Designing a minibinder for cellulose synthase subunit BcsC

The target is BcsC, a subunit of the cellulose synthase machinery of Gammaproteobacteria, and the sequence used here may be just one domain of it. The site is a largely helical surface with adjoining loops, where nonpolar side chains lie among polar and charged ones.

The target sequence is: MILRWLTGHKQRRDYTAARTAYQNVLARESNNADAILGLTEVDIAAGDKAAARSQLAKLPATDNASLNTQRCVALVQAQLGDTAAAQQTFNRLILQAKSQPPSMESAMVLARWRKI

The starting binder, 72 residues long, is: PSAEQIKLILLYFRTEIELMKAVLKSIPNFPPGNRKELKKMLEENIKEIKEAIKELKEELKEEEEKEAAEAQ

Folding the sequences together gives this model.
């Protein structure tokens, strides 16, 4: 059950508006990390791992990105089976969270945690 | 899903709990209007994730046994 939830069992949620918004952002800013990650998540939810990997390959380096952006990177890396990359990102997140208080924005994202 | 994929999802869930714990530690630094609700939501999320980890560990054990049997 949990694995279906993470691997796209949530396909009934309406991703159409989100996909369109992300695509519009990428049309204007092709290296926008949030839009790339958003489309990657949509592709994973649709079960299209090949498309997700192609989309993720466009992602610039994110080791200085916000906590929420790095969380999304780690999630998609894990869902795609990129074990070493996922572990590195997870370890970095934990160390950063212990050394710096998370922002209110990050706190609200974690508080509204959905089984996506 | 393979046992390897299940292990990665477990790592993700444990990481989410650590991030939520870090936010809980920082609640006194946030504006007072939302502190109670934020704390409640994070504590509920941690509880849900711990329950999911428990279920996922059982699925991992089952998947590892299945993969071992298929490899014989």
């Amino acid at each position: 059950m949990i694995l279906r939830w993470l691997t796209g069992h949530k396909q009934r949620r309406d991703y159409t508006a989100a996909r369109t918004a992300y695509q519009n952002v990428l049309a204007r800013e092709s290296n926008n990390a949030d839009a790339i990650l958003g489309l990657t998540e949509v592709d994973i939810a649709a079960g299209d791992k090949a498309a997700a990997r192609s989309q993720l390959a466009k992602l610039p380096a994110t080791d200085n990105a916000s906590l929420n952006t790095q969380r999304c990177v780690a999630l998609v890396q894990a869902q795609l089976g990129d074990t070493a990359a996922a572990q590195q990102t997870f370890n970095r997140l934990i160390l950063q969270a212990k050394s710096q208080p998370p922002s209110m924005e990050s706190a609200m994202v974690l508080a509204r945690w959905r089984k996506i | 899903p393979s046992a390897e994929q299940i292990k990665l999802i477990l790592l993700y869930f444990r990481t989410e709990i650590e991030l939520m714990k870090a936010v809980l530690k920082s609640i006194p630094n946030f504006p007072p209007g939302n502190r109670k609700e934020l704390k409640k939501m994070l504590e509920e999320n941690i509880k849900e994730i711990k329950e999911a980890i428990k279920e996922l560990k059982e699925e991992l054990k089952e998947e590892e046994e299945k993969e071992a049997a298929e490899a014989q």

Every structure and every effect on binding described here comes from computation, not from experiment.

At the start, the binder's first helix lays Leu11, Tyr12 and Thr15 against target Phe90. Binder Glu16 forms a salt bridge with target Arg71, and binder Leu19 nestles among target Leu67, Arg71, Leu93 and Leu110. Phe30, in the binder's connecting loop, covers target Met104, while the second helix runs past target Ala107, Leu110, Ala111 and Trp113. All mutations are in the binder. Each variant is made from the current lead, the best design so far, and compared with it.

How do Ile9Val, Tyr12Gly and Leu19Glu affect binding? Predicted binding suffers greatly. These first-helix positions originally touch target Leu6, Phe90 and the leucine cluster around Leu93, respectively. The variant cannot be placed reliably, so its contacts are unknown, but removing an aromatic ring and pushing a charge among leucines are both plausible costs.

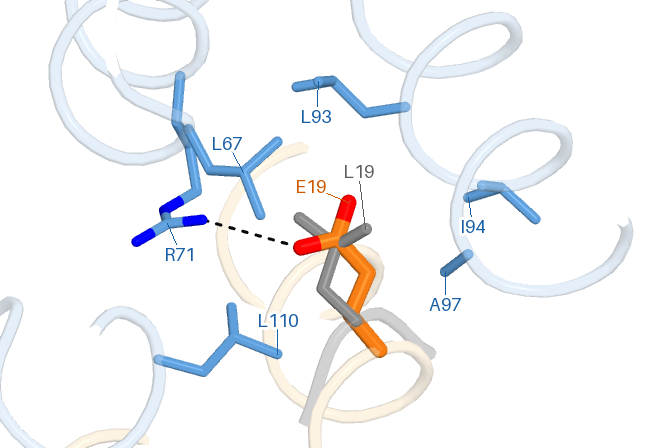
Leu19Glu is shown with the old side chain in gray, the new one in orange, and target residues including Leu67, Arg71, Leu93 and Leu110 in blue. Throughout, dashed lines are the polar contacts of just the one model drawn; the description keeps to bonds found in a majority of the models.

Does binding get worse or better with Leu8Ile, Leu11Met and Ala22Leu? Most likely neither, by the prediction, so the starting design stays. Binder Ile8 still meets target Ala78 and Thr83, and binder Met11 still meets target Gln87 and Phe90. Binder position 22 keeps target Ala97 and trades Pro102 for Lys98. These nonpolar replacements seem to cover the surface about equally well.

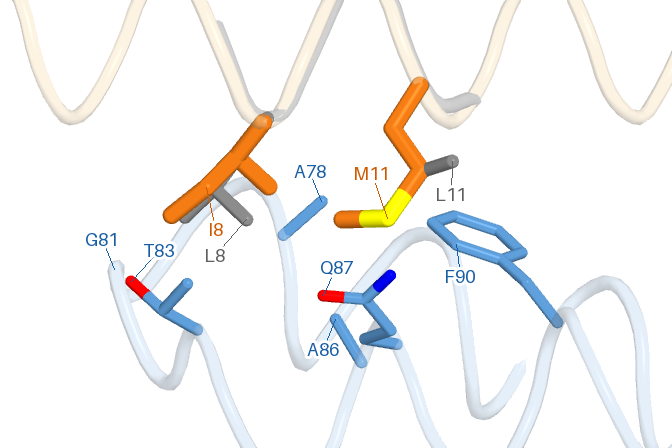
Leu8Ile and Leu11Met appear with target Ala78, Thr83, Gln87 and Phe90.

Does the variant with Ile9Val, Leu11Ser and Asn45Met gain or lose affinity? It is predicted to lose a great deal, and no dependable pose emerges. In the current lead, Asn45 on the second helix hydrogen bonds to the backbone of target Leu110 and Ala111, which a methionine side chain cannot mimic. Serine also offers target Phe90 far less nonpolar surface than leucine. Either loss could matter.

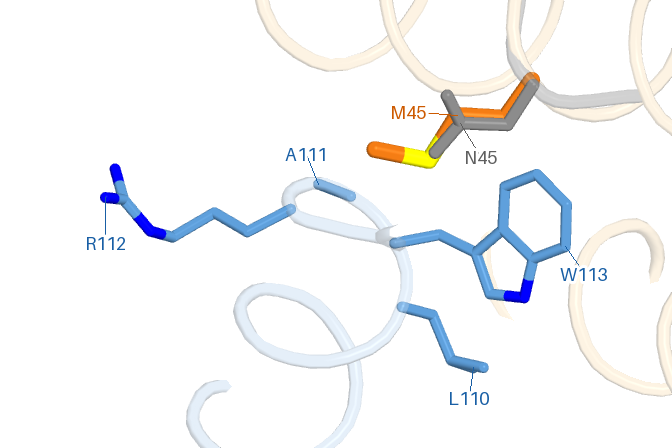
Asn45Met, laid onto the earlier design's pose, is shown with target Leu110, Ala111 and Trp113.

What do Tyr12Asn, Glu16Asp and Met41Glu do to affinity? They leave computed affinity about where it was and are not kept. Binder Asn12 still touches target Leu75 and Phe90, binder Asp16 preserves the salt bridge to target Arg71, and binder Glu41 stays against target Ala111. Binder Glu44 also gains a salt bridge to target Arg114. With the main contacts preserved, these polar replacements appear tolerable.

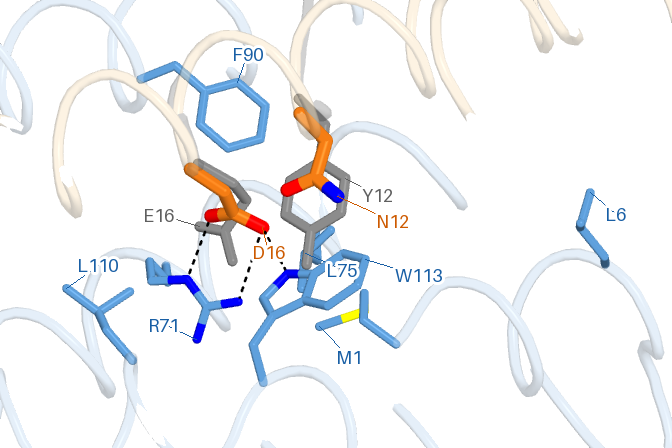
Tyr12Asn and Glu16Asp are drawn with target Arg71, Leu75, Phe90 and Trp113.

Does binding survive Val23Ile, Phe30Met and Leu56Tyr intact? Yes, modelled binding is about the same, and the current lead stands. Binder Ile23 keeps target Pro102 and exchanges Ala107 for Leu110. In the loop, binder Met30 holds only target Met104, while binder position 56 still has no lasting contact. New packing by binder Ser26 and Leu38 may offset the loss of the ring.

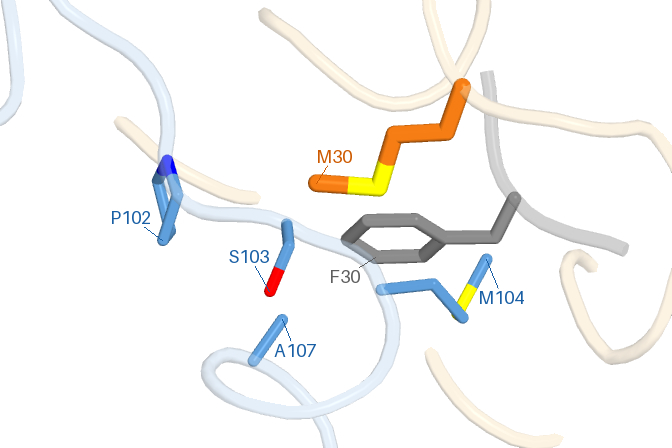
Phe30Met is shown beside target Pro102, Ser103, Met104 and Ala107.

What is the effect of Pro1Leu, Tyr12Phe and Ile49Ala on binding? Binding is expected to suffer, and the variant's placement is uncertain. Binder Pro1 has no stable contact to lose. Phenylalanine keeps the ring that lies on target Leu75 and Phe90 but drops its hydroxyl, and alanine removes most of a side chain that rests on target Trp113. Either trimming may contribute.

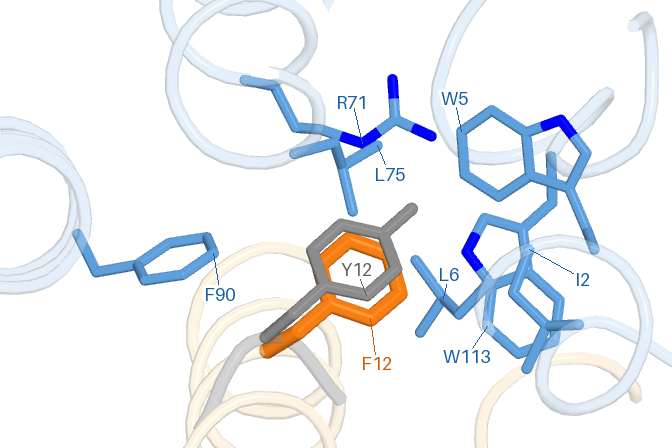
Tyr12Phe appears among target Leu6, Arg71, Leu75, Phe90 and Trp113.

Is binding worse or better with Ile6Trp and Ile49Leu? The prediction suggests neither, so both are set aside. Binder position 6 finds no steady partner even as tryptophan, and binder Leu49 rests on target Trp113 as isoleucine does. Salt bridges appear from binder Glu44 and Glu48 to target Arg114 without evident benefit, perhaps because water competes for such charges.

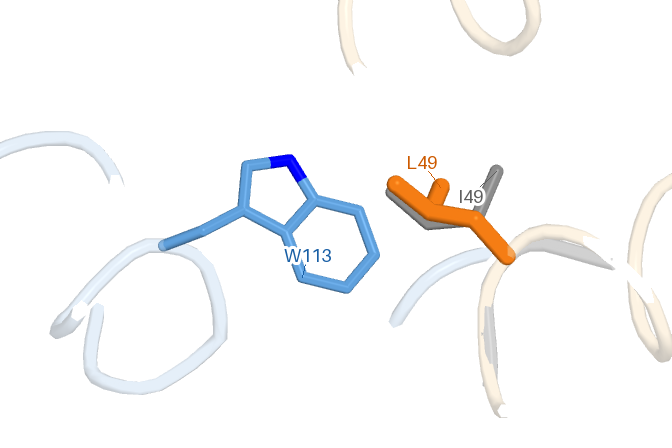
Ile49Leu is shown next to target Trp113.

Is affinity gained or lost with Ile9Glu and Met20Arg? Predicted affinity is gained, and this variant becomes the current lead. Binder position 9 leaves target Leu6 to lie against Leu3 and form a salt bridge with target Arg4, which binder Glu59 now also pairs with. Binder Arg20 keeps methionine's packing on target Leu110 and Trp113 and adds a hydrogen bond to the Leu110 backbone. Together these gains apparently outweigh the nearby positive charge of target Arg71 and the loss of hydrogen bonds from binder Glu16 and Asn45.

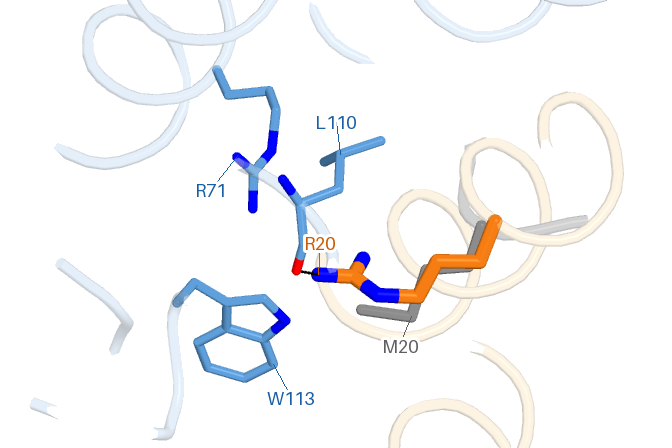
Met20Arg is drawn with target Arg71, Leu110 and Trp113.

What happens to affinity with Leu19Lys, Leu42Pro and Glu48Ala? Computed affinity falls sharply, and the complex cannot be modelled with confidence. Lysine would bring a positive charge into the leucine cluster beside target Arg71. Proline probably disrupts the second helix where it meets target Leu110 and Ala111, and alanine cannot keep the salt bridge to target Arg114.

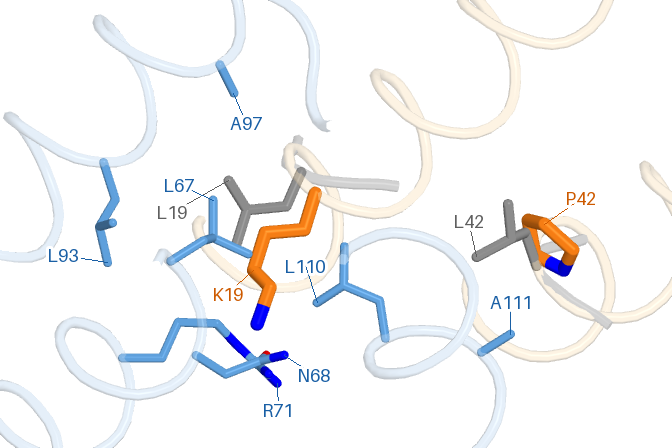
Leu19Lys and Leu42Pro, overlaid on the earlier design's pose, appear with target Leu67, Arg71, Leu110 and Ala111.

Does binding come through Ser2Thr, Glu9Ile and Arg20Met intact? No, it is predicted to weaken. Binder position 2 stays off the interface, while the other mutations restore starting residues. The salt bridges to target Arg4 and Arg114 disappear, as does the hydrogen bond from binder position 20. Although binder Asn45 recovers its bonds to the target backbone, the result supports binder Glu9 and Arg20 as a pair, without separating them.

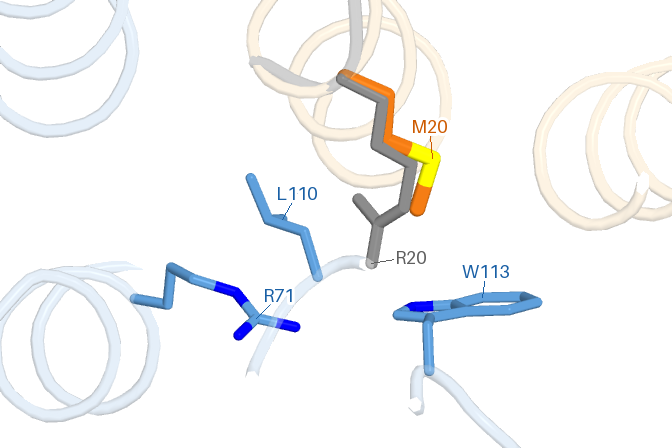
Arg20Met is shown beside target Arg71, Leu110 and Trp113.

How does binding respond to Val23Leu and Glu55Asp? Modelled binding suffers. Binder Leu23 keeps target Pro102 and Ala107 and adds Leu110, while binder position 55 has no regular partner in either form. Elsewhere, binder Leu11 loses target Phe90 and binder Leu19 loses target Leu67. Leucine's shape may nudge the first helix, so that a local gain costs packing farther along.

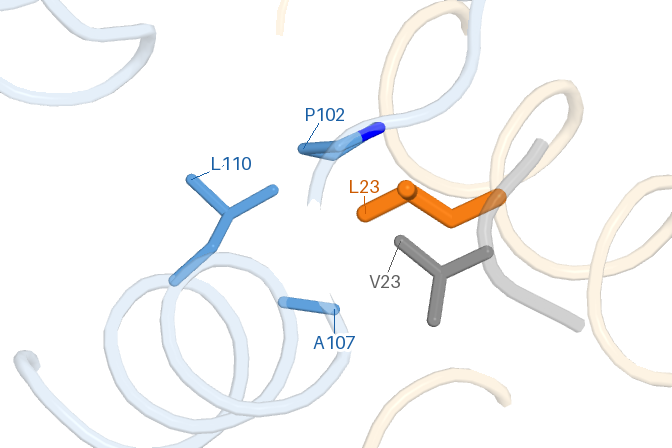
Val23Leu appears with target Pro102, Ala107 and Leu110.

Do Gln5Glu, Val23Ala and Ile49Met make binding worse or better? Better, according to the prediction, and all are carried forward. Binder Glu5 picks up target Ile2, binder Ala23 still reaches target Pro102 and Ala107, and binder Met49 stays on target Trp113. A methyl group seems sufficient at position 23, though these modest contact changes do not reveal which mutation helps.

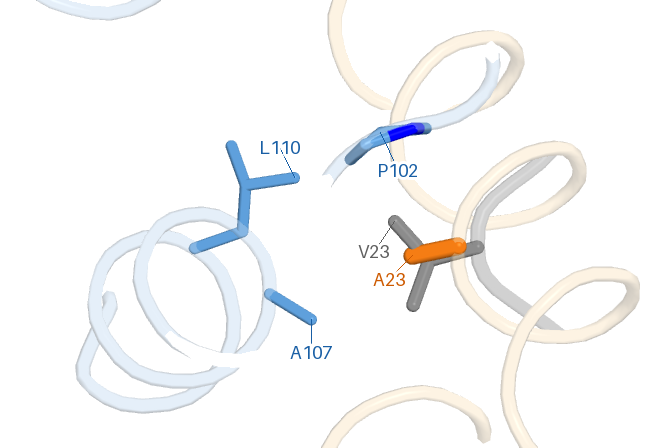
Val23Ala is drawn with target Pro102, Ala107 and Leu110.

Does the Leu19Ile and Glu48Asp variant gain or lose affinity? It gains predicted affinity and becomes the current lead. Binder Ile19 keeps target Leu67, Arg71 and Leu110 while exchanging Leu93 for Ala97. Binder Asp48 touches target Lys115 as well as Trp113, and binder Asn45 gains a hydrogen bond to the target's Trp113 backbone. The benefit could come from reshaped nonpolar packing, a better seated second helix, or both.

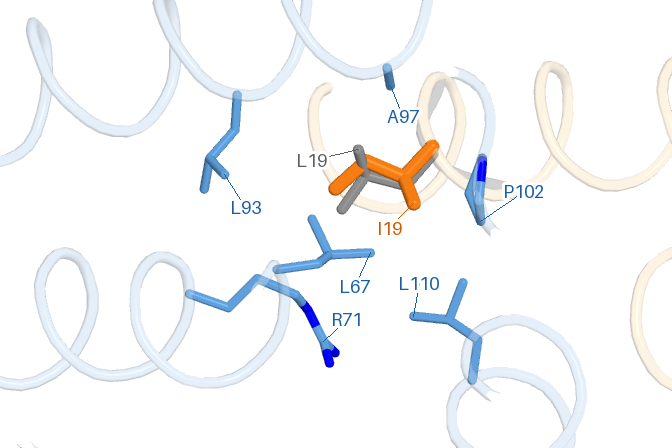
Leu19Ile is shown among target Leu67, Arg71, Leu93, Ala97 and Leu110.

What do Pro1Leu, Glu16Tyr and Leu38Pro do to affinity? They greatly reduce it in the prediction. Binder Tyr16 lies against target Arg71, Leu110 and Trp113 but cannot make the salt bridge. Binder Pro38 keeps target Met108, loses Ala107 and may distort the second helix, while binder Leu1 holds nothing steadily. The lost charge and the proline are the likeliest causes.

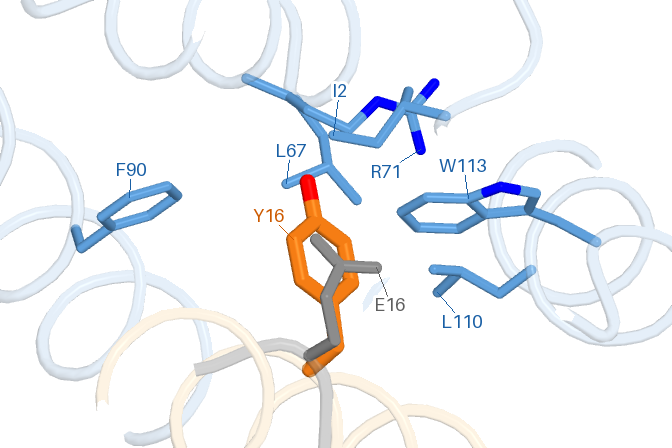
Glu16Tyr appears with target Arg71, Leu110 and Trp113.

Does binding stay intact with Ala22Leu and Leu56Thr? No, it is expected to weaken. Binder Leu22 keeps target Ala97 and trades Pro101 for Lys98, while binder Ile19 loses target Arg71 and Ala97. A new hydrogen bond from binder Thr56 to target Arg4 does not make up the difference. Leucine at 22 was tolerated earlier alongside binder Leu19, so any crowding it causes seems to depend on its neighbours.

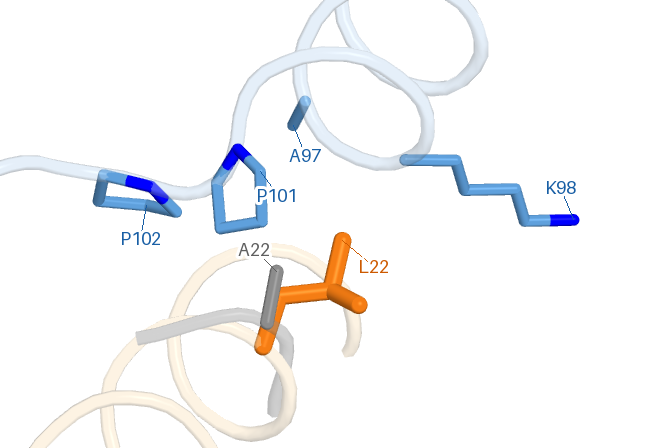
Ala22Leu is drawn with target Ala97, Lys98, Pro101 and Pro102.

What effect do Phe13Leu, Lys25Arg and Ala52Gly have on binding? Computed binding improves, and all join the current lead. Binder Leu13 still rests on target Trp5, binder Gly52 only grazes it, and binder Arg25 makes no persistent contact. Binder Glu9 gains hydrogen bonds to the backbone of target Trp5 and Leu6. Smaller residues around that tryptophan may let the target's N-terminal segment settle against the glutamate.

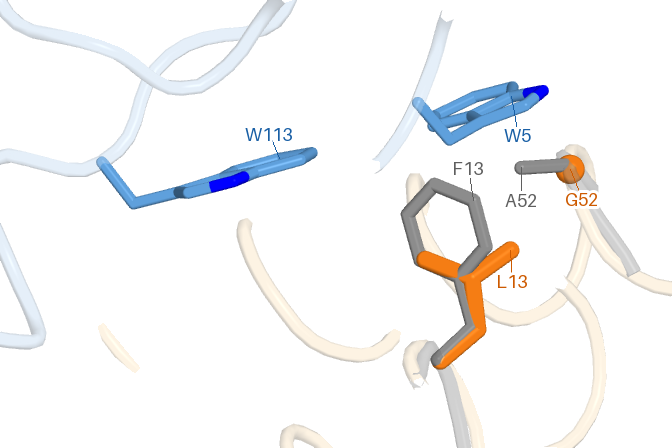
Phe13Leu and Ala52Gly are shown with target Trp5.

Does binding turn out worse or better with Ala22Ile and Leu42Arg? Worse, most likely, as modelled. Binder Ile22 keeps target Ala97 and exchanges Pro101 for Gln100. Binder Arg42 gives up leucine's packing on target Leu110 and Ala111 for a hydrogen bond to the Leu110 backbone, possibly a poor trade on a nonpolar patch. Binder Glu9 also loses its bonds to target Trp5 and Leu6.

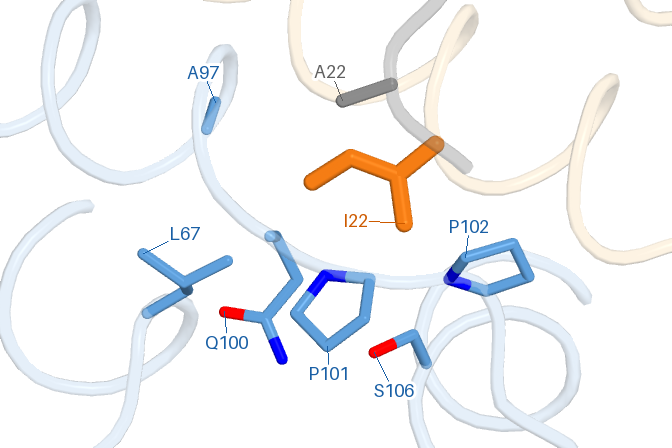
Ala22Ile appears beside target Ala97, Gln100, Pro101 and Pro102.

Do Arg20Val, Leu38Ile and Met49Gln bring a gain or a loss of affinity? A large loss is predicted, with no trustworthy pose to inspect. Valine cannot reproduce arginine's hydrogen bond to target Leu110, and glutamine makes a nonpolar partner of target Trp113 polar. Isoleucine changes the shape facing target Ala107 and Met108. Their separate costs are unknown.

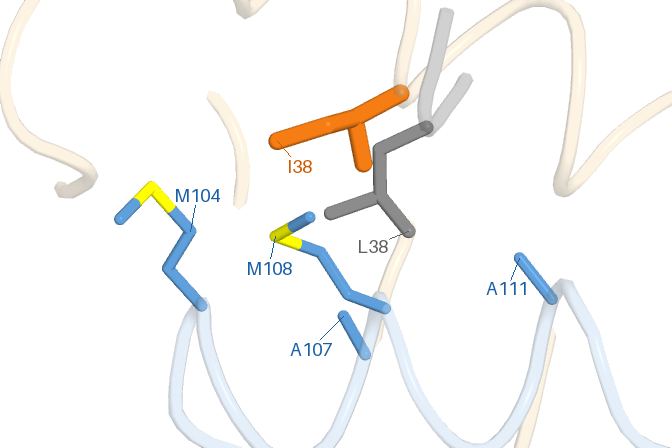
Leu38Ile is drawn with target Met104, Ala107, Met108 and Ala111.

What becomes of affinity with Leu11Trp and Glu16Phe? Predicted affinity drops steeply, and the binder shifts on the target. Binder position 11 moves from target Gln87 and Phe90 to Ile94. Binder Phe16 lacks the salt bridge to target Arg71 and instead meets nonpolar target residues including Leu6, Phe90 and Leu93. The bulky rings find contacts, but apparently at the expense of the original alignment.

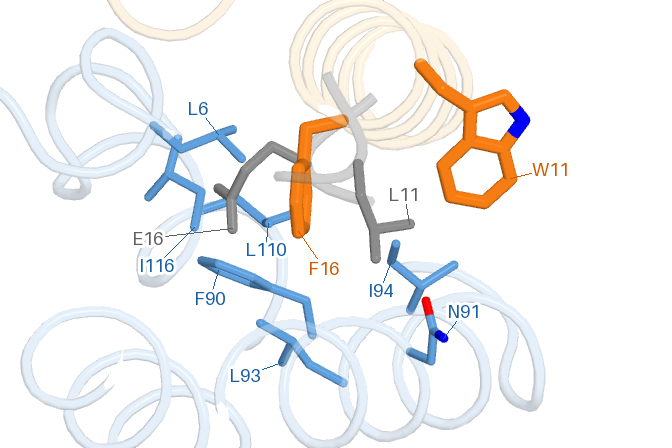
Glu16Phe and Leu11Trp are shown with target Leu6, Phe90, Leu93 and Ile94.

The best design overall is the one completed by Phe13Leu, Lys25Arg and Ala52Gly, and it is predicted to bind far better than the start. It also carries Gln5Glu, Ile9Glu, Leu19Ile, Met20Arg, Val23Ala, Glu48Asp and Ile49Met.

Its sequence is: PSAEEIKLELLYLRTEIEIRKAALRSIPNFPPGNRKELKKMLEENIKDMKEGIKELKEELKEEEEKEAAEAQ

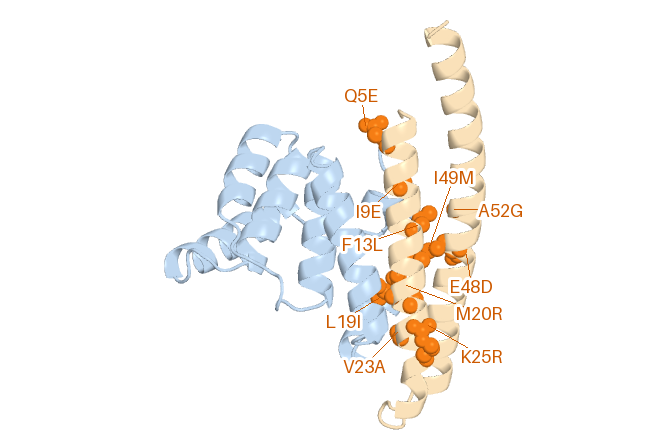
The whole final complex shows the target in pale blue and the binder in pale orange, with side chains that differ from the start as orange spheres.

What, then, does this target want from a binder? The predictions favor a nonpolar face, with binder Leu8, Leu11 and Tyr12 around target Phe90, and isoleucine at binder position 19 between target Leu67 and Leu110. On the binder's second helix they favor leucines at 38 and 42, along target residues 107 to 111, and a sizeable nonpolar residue at 49, against target Trp113. The favored polar anchors are an acid at binder position 16 for target Arg71, glutamate at 9 for the target's Arg4 to Leu6 segment, and arginine at 20 for the backbone of target Leu110. Alanines at binder positions 22 and 23 suit the target loop around Pro102, though larger residues are sometimes tolerated, and modest bulk at binder positions 13 and 52 suits target Trp5.

The predictions disfavor a charge at binder position 19 or 42, an aromatic ring in place of the acid at 16, and proline within the second helix. Because the mutations come in groups, each of these preferences remains an inference.